The target is a globin domain-containing protein from Rhabditomorpha.

Target sequence: MEDLHLTSEEKDMIKRSWKVLQKNLNQTAICIFEMIFTQSPDAKQLFPFMRISQSTKSREMEFHALRFMQVLESVVKFLNDPTMLNPLCDNLGRIHGRLSETRGFRTHHWSVFVECTLFHLRRVLAKENEFSELQLLDQTILCWRSILLALIERMKKFDEAPIVLLRAFSTH

Starting minibinder sequence: MNLEKMSPKEVKEYFNAAQDFLLDRVDDYYKEHKDEEALDLMDKIQYAFFDFLAGGGTEEGKKKLLEAIDEEEIEKLIKKVA

The predicted pose of the binder on its target:
């Protein structure tokens, strides 16, 4: 998270937008993941719960989607010291690096995730009078894009090397 | 037993190792045995550990984590799927 550099004005935009977004976190999170699965159906294989009953699948998808929104909430909470989230990002990166090896997680999944998230954040914010001006809305979404890219960059460091190296040394 | 005596960093290391061991093994165990309790416990472990990390991994967060997850439950699940 060392790459995340927001001005005081940009931090204020994020905090104000979060007040809007947190009103409907569950619904927004579900919409994001439904769009991901529509645009990239192969992403369904990344979630073990997608193999279970439809009712269990819906519950587990809802919990997972809400956990993603909790990551965003934590970034808002630690805007002044985002490196406090490095252990969370590293844990998530290890999980996703494992999925690259076992379930076919690929680089395009990160891109689909970013696009679907930003689409729904913009959709929700655009309904509020505070964000009705296009320039403010665009600037706010660019700030959220910077946050998402910083999270992903931290998590991606485990896609390419660390798990394989750890396994090689562990078998020693 | 003695996760409570460990620092937040040491608790983080324990849960990282447990999660690394359990992730694929619980999935494989479920495919063979259809043990929904094992899946539920794995989810409980993952979500409680997530909450700890998302809160910044503080001493207070450690106390809440260890109240949510019994160390014996983790070791029992490890033995079950080993």
């Amino acid at each position: 998270m060392e790459d995340l550099h927001l001005t005081s004005e940009e931090k204020d935009m994020i905090k104000r937008s979060w007040k809007v977004l947190q009103k409907n976190l569950n619904q927004t999170a579900i919409c994001i993941f439904e769009m991901i699965f529509t645009q990239s159906p192969d992403a369904k294989q990344l979630f073990p719960f997608m193999r279970i009953s439809q009712s269990t699948k819906s519950r587990e998808m809802e919990f997972h989607a809400l956990r993603f929104m909790q990551v965003l909430e934590s970034v808002v909470k630690f805007l002044n010291d985002p490196t406090m989230l490095n252990p969370l990002c590293d844990n998530l990166g290890r999980i996703h690096g494992r999925l690259s090896e076992t379930r076919g997680f690929r680089t395009h999944h990160w891109s689909v995730f970013v696009e679907c998230t930003l689409f729904h954040l913009r959709r929700v914010l655009a309904k509020e009078n505070e964000f009705s001006e296009l320039q403010l809305l665009d600037q706010t979404i660019l700030c959220w894009r910077s946050i998402l890219l910083a999270l992903i960059e931290r998590m991606k460091k485990f896609d390419e090397a660390p798990i394989v190296l750890l396994r090689a040394f562990s078998t020693h | 037993m003695n996760l409570e005596k460990m620092s937040p960093k040491e608790v983080k290391e324990y849960f990282n190792a447990a999660q690394d061991f359990l992730l694929d093994r619980v999935d494989d165990y479920y495919k063979e045995h259809k043990d929904e309790e094992a899946l539920d416990l794995m989810d409980k472990i993952q979500y409680a550990f997530f909450d700890f990390l998302a809160g910044g991994g503080t001493e207070e967060g450690k106390k809440k984590l260890l109240e949510a997850i019994d160390e014996e439950e983790i070791e029992k699940l490890i033995k079950k799927v080993a």

All structures and binding effects described here were predicted by computation, not measured.

Phe49→Thr + Ala54→Gln greatly underperformed the starting design in silico. On the binder's second helix, Phe49 had rested against target Asn91, and the backbone of Ala54 had hydrogen-bonded to target Ser74. The mutant could not be placed reliably on the target, so neither mutation could be blamed individually. Both were discarded.

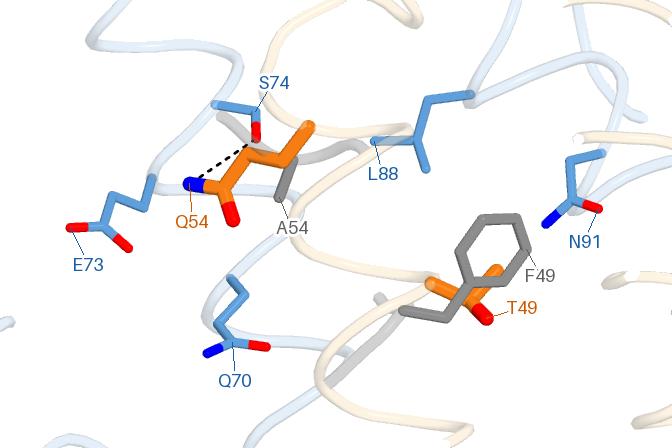
Ala54→Gln + Phe49→Thr near target Gln70, Ser74 and Asn91, with old side chains in gray, new ones in orange and target residues in blue. The close-ups each come from a single predicted structure, whose polar contacts are dashed; some don't hold up in repeat predictions, and the text doesn't count them.

For Phe49→Tyr alone, predicted affinity was higher. Tyrosine lay against target Asn91 as phenylalanine had, and the binder shifted its position. The added hydroxyl made no evident hydrogen bond, so the contacts left the gain unexplained. This mutant became the working design.

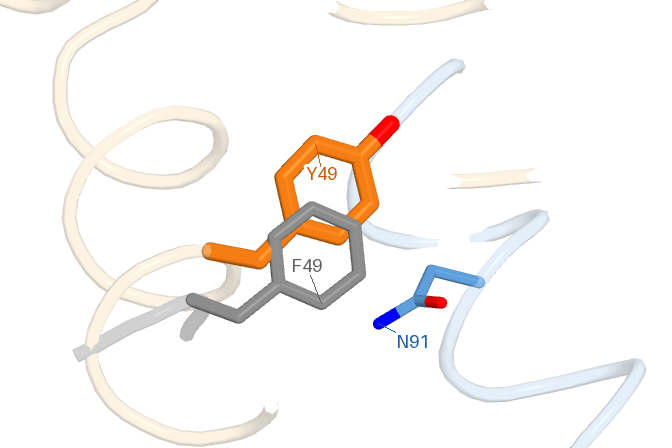
Phe49→Tyr beside target Asn91.

Asp24→Phe + Ala54→Phe was predicted to impair binding severely. Asp24, on the binder's first helix, had formed a salt bridge with target Arg98, which phenylalanine cannot do. A ring at position 54 may also have crowded the backbone's approach to target Ser74. With no trustworthy model of the complex, both explanations remained conjecture, and the pair was dropped.

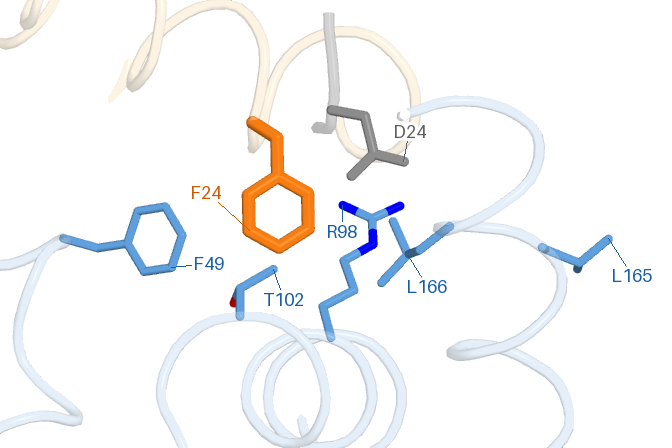
Asp24→Phe with target Arg98, Thr102 and Leu165.

The predicted effect of Lys9→Glu + Gln19→Glu, both on the first helix, was positive. Binder position 9 had no lasting contact with the target before or after, and Glu19 kept the hydrogen bond that glutamine had made to target Asn91. The added negative charge may have suited a surface bearing target Arg94 and Arg98, although no new salt bridge appeared at either position. Both mutations entered the working design.

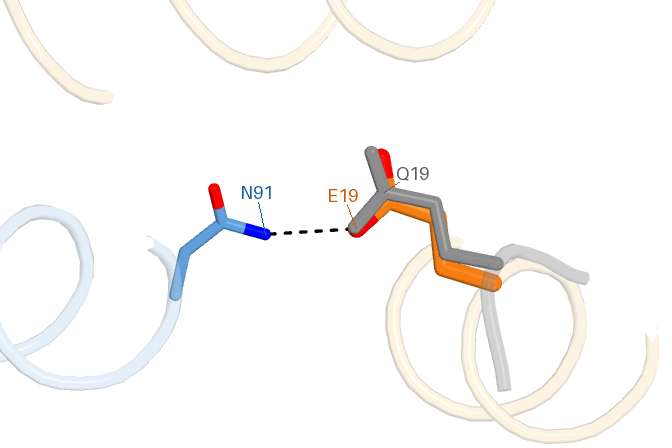
Gln19→Glu beside target Asn91.

Asp20→Leu + Ala54→Asp was predicted to be very harmful and was set aside. Leucine removed the charge that had paired the binder's Asp20 with target Arg94, while aspartate put a larger, charged group where the binder's backbone met target Ser74. No dependable binding arrangement emerged to show which mattered more.

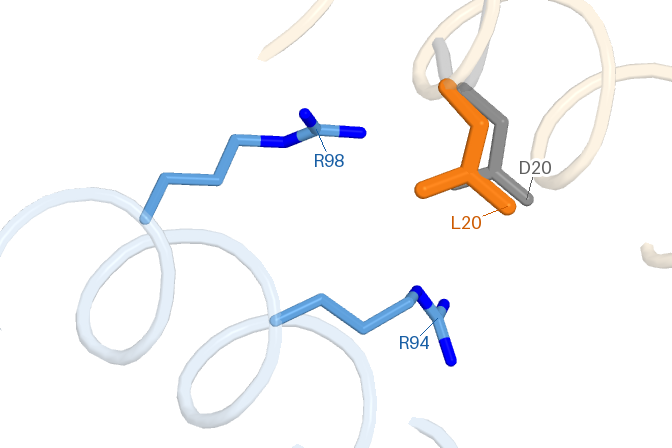
Asp20→Leu, laid onto the earlier design's pose, with target Arg94 and Arg98.

With Asp24→Tyr + Ala54→Glu, predicted affinity was far lower, and the working design stayed as it was. In a shifted complex, the binder's Tyr24 touched target Arg98 and Pro162 and had a backbone hydrogen bond with Arg98, but the salt bridge was gone. Binder Glu54 hydrogen-bonded to target Ser74 and leaned on Gln70, yet also came close to the target's Glu73. The lost ion pair and the repulsion between glutamates plausibly outweighed the new contacts.

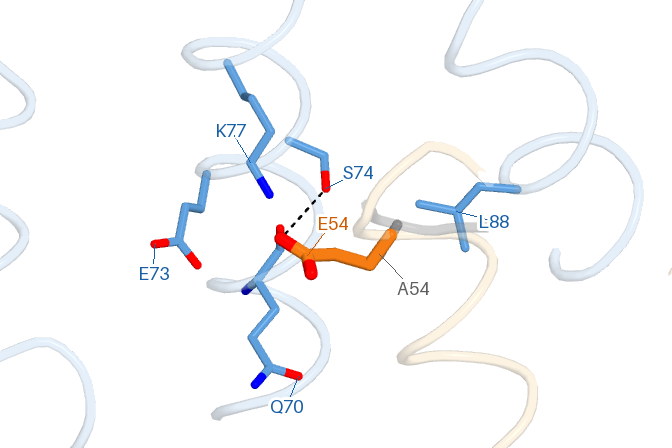
Ala54→Glu among target Gln70, Glu73 and Ser74.

Asp20→Asn + Phe50→Asn underperformed by a wide margin in silico and was not kept. The binder's Phe50 had nestled among target Arg67, Gln70, Val71, Leu88 and Leu92. Asparagine retained only the Leu88 contact and a hydrogen bond to Gln70. Binder Asn20 exchanged the salt bridge with target Arg94 for a backbone hydrogen bond with Arg98. The binder moved, gaining some contacts through Asp43 and Tyr47 but losing those of Lys12, Asp51 and Ala54. Removing the ring from a partly hydrophobic patch was the likeliest cause, though it was not tested alone.

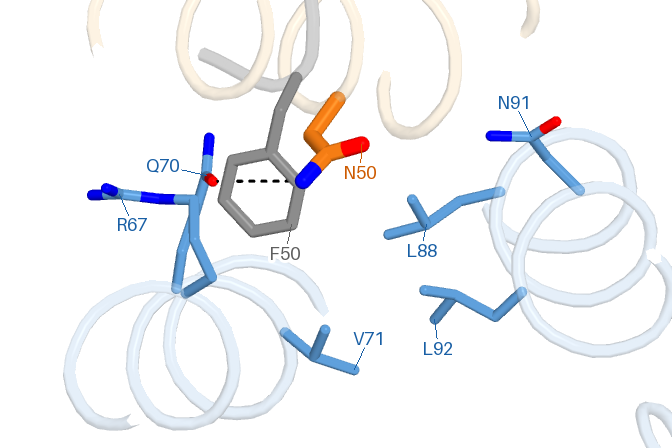
Phe50→Asn amid target Arg67, Gln70, Val71, Leu88 and Leu92.

Lys12→Arg + Lys31→Gln left predicted affinity essentially unchanged. On the first helix, Arg12 lay against target Pro87 as lysine had, and binder position 31 stayed clear of the target. The working design kept both lysines.

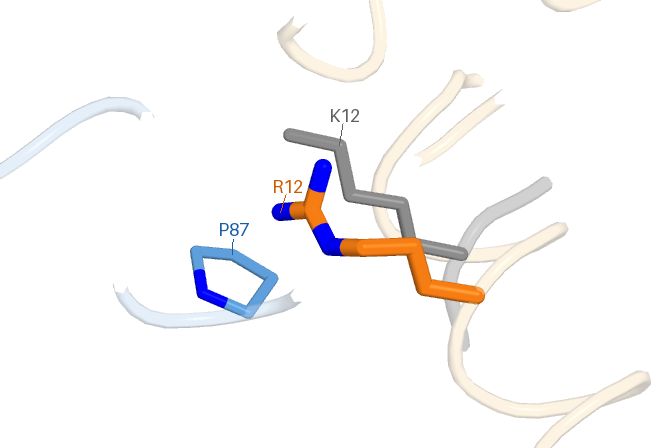
Lys12→Arg against target Pro87.

Tyr47→Phe was predicted to be harmless but offered no advantage, so it was not adopted. This second-helix ring still packed against target Arg67 and now also reached target Phe63. The hydroxyl appeared dispensable in this design.

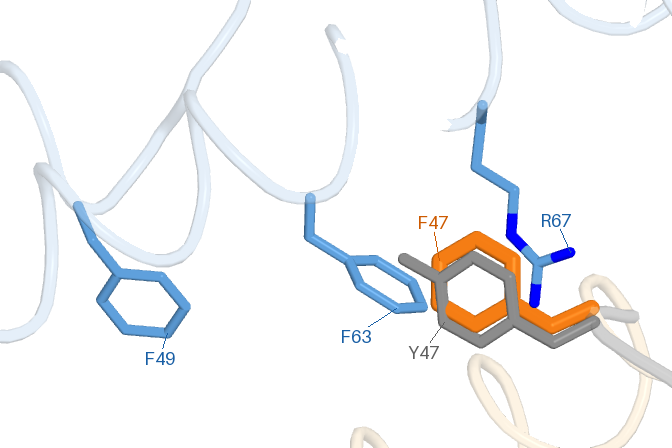
Tyr47→Phe with target Phe63 and Arg67.

Asn16→Phe had a negative predicted effect. Asparagine, on the binder's first helix, had hydrogen-bonded to target Arg94. Phenylalanine lay along that arginine with a backbone hydrogen bond, and the binder shifted. The ring was apparently a poor substitute for a small polar side chain, and Asn16 stayed.

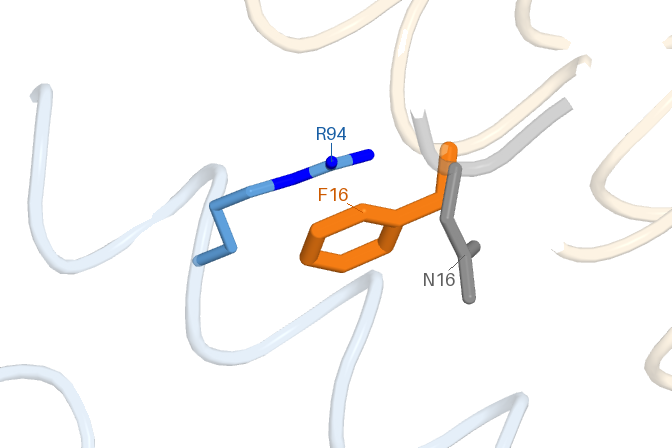
Asn16→Phe beside target Arg94.

Asn16→Tyr was predicted to impair binding and was likewise dropped. It made the same contacts with target Arg94 as phenylalanine had, and the binder's Glu19 gained a salt bridge to that arginine. Even this did not compensate, suggesting that position 16 was better served by a compact hydrogen-bonding group than by either ring.

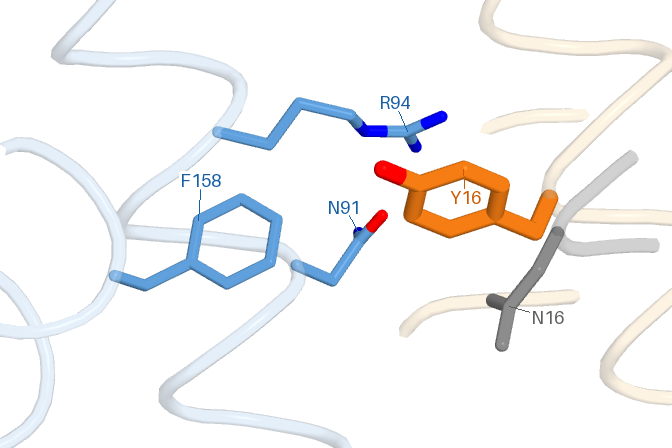
Asn16→Tyr with target Asn91, Arg94 and Phe158.

Tyr49→Leu + Asp51→Lys outperformed the working design in silico and replaced it. Both mutated residues, on the second helix, actually did less at the interface: Leu49 only grazed target Asn91, and Lys51 gave up aspartate's salt bridge with target Arg67 without finding another partner. Elsewhere on the binder, Phe50 lost touch with target Leu92, but Asn16 gained a hydrogen bond to target Asn91, Glu19 met target Ile95, and Tyr47 hydrogen-bonded to target Gln70. The benefit may have come from this resettling and could not be assigned to either mutation.

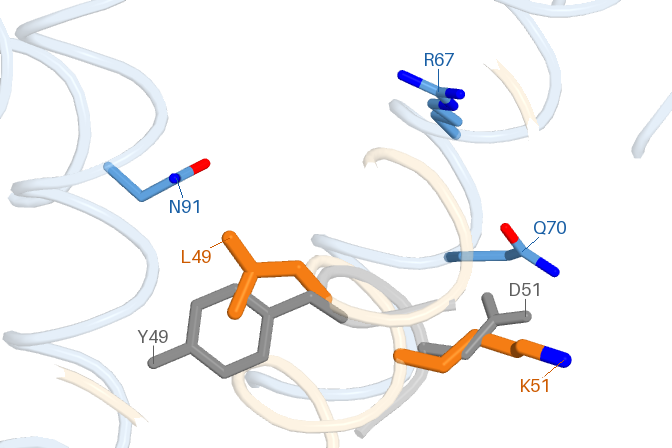
Asp51→Lys + Tyr49→Leu near target Arg67, Gln70 and Asn91.

Gly55→Asn + Ile78→Val was predicted to be neutral and was not carried forward. The binder's Gly55, on the second helix, had merely brushed target Lys77 and Phe78, whereas asparagine hydrogen-bonded to Lys77. On the binder's fourth helix, the shorter Val78 lost isoleucine's contact with target Phe169. The two effects may have cancelled, or both may have been small.

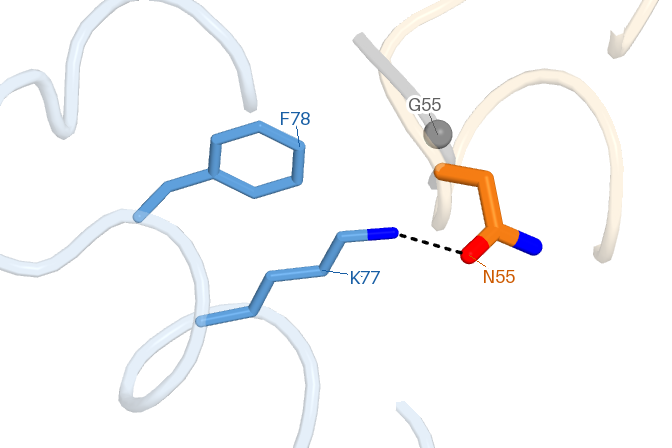
Gly55→Asn near target Lys77 and Phe78.

The predicted effect of Asp24→Tyr + Gly56→Leu was strongly negative, and both mutations were rejected. Tyrosine again removed the charge that paired with target Arg98. Leucine added bulk and restricted the backbone in a binder loop where glycine had skimmed target Phe78 and Met84. The complex could not be modelled with confidence, leaving the share of each mutation unknown.

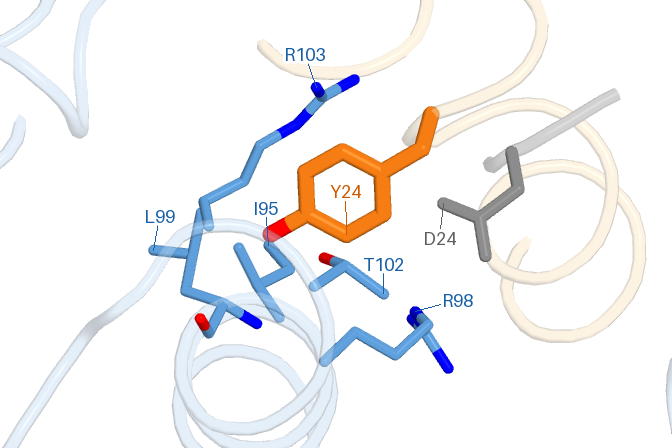
Asp24→Tyr with target Arg98, Thr102 and Arg103.

For Lys12→Met + Asp20→Arg, predicted affinity was about the same, so neither was retained. Binder Met12 preserved the contact with target Pro87. Binder Asp20 had by now held only a backbone hydrogen bond with target Arg98. Arginine reached further, forming a salt bridge with target Glu160, hydrogen-bonding to the backbone of Asp159 and touching Ala161 and Leu166. Repulsion from target Arg94 and Arg98, with the loss of binder Glu19's contact with target Ile95, may have offset these gains.

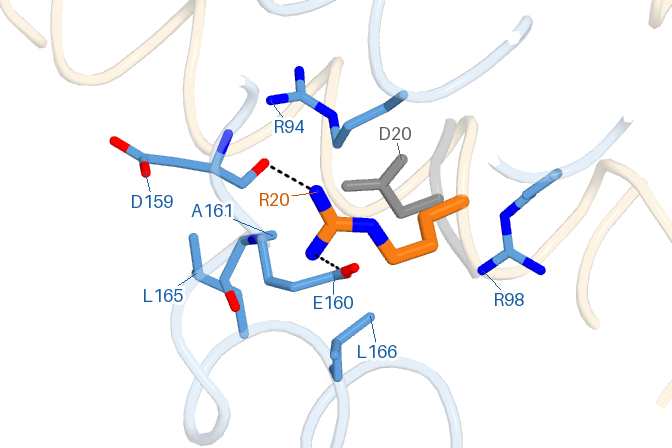
Asp20→Arg with target Arg94, Arg98, Asp159 and Glu160.

The best design overall carried Lys9→Glu + Gln19→Glu + Phe49→Leu + Asp51→Lys. It far outperformed the starting design in silico, and its interface was modelled with confidence.

Final sequence: MNLEKMSPEEVKEYFNAAEDFLLDRVDDYYKEHKDEEALDLMDKIQYALFKFLAGGGTEEGKKKLLEAIDEEEIEKLIKKVA

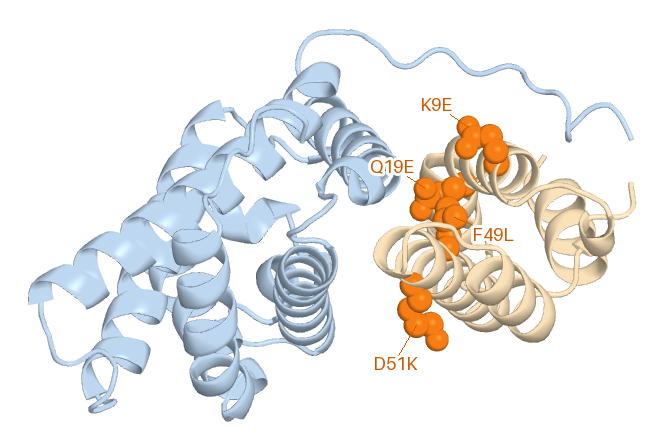
The final complex, with the target in pale blue, the binder in pale orange and the side chains that differ from the start as orange spheres.

The predictions favored a binder that met this target with two helices. On the second, they favored a large hydrophobic ring, Phe50, against target Arg67, Gln70, Val71 and Leu88, flanked by an aromatic residue at 47 and by Leu53 on target Pro87, Leu88 and Asn91. A small Ala54 kept the backbone close to target Ser74. On the first helix, the favored groups were polar or acidic: Asn16 and Glu19 hydrogen-bonded to target Asn91, Asn16 also to Arg94, and Asp24 and Asp27 paired with target Arg98 and Arg103. Binder Tyr14, Ala17 and Ile78 added packing against target Phe169.

Binder position 12 accepted several long side chains, position 20 could tolerate arginine, and neither a ring at 49 nor the salt bridge at 51 was essential. The predictions argued most directly against aromatic residues at 16. They also discouraged enlarging Ala54, replacing Asp24 with a ring or making Phe50 small and polar, although each of these was tested only alongside another mutation.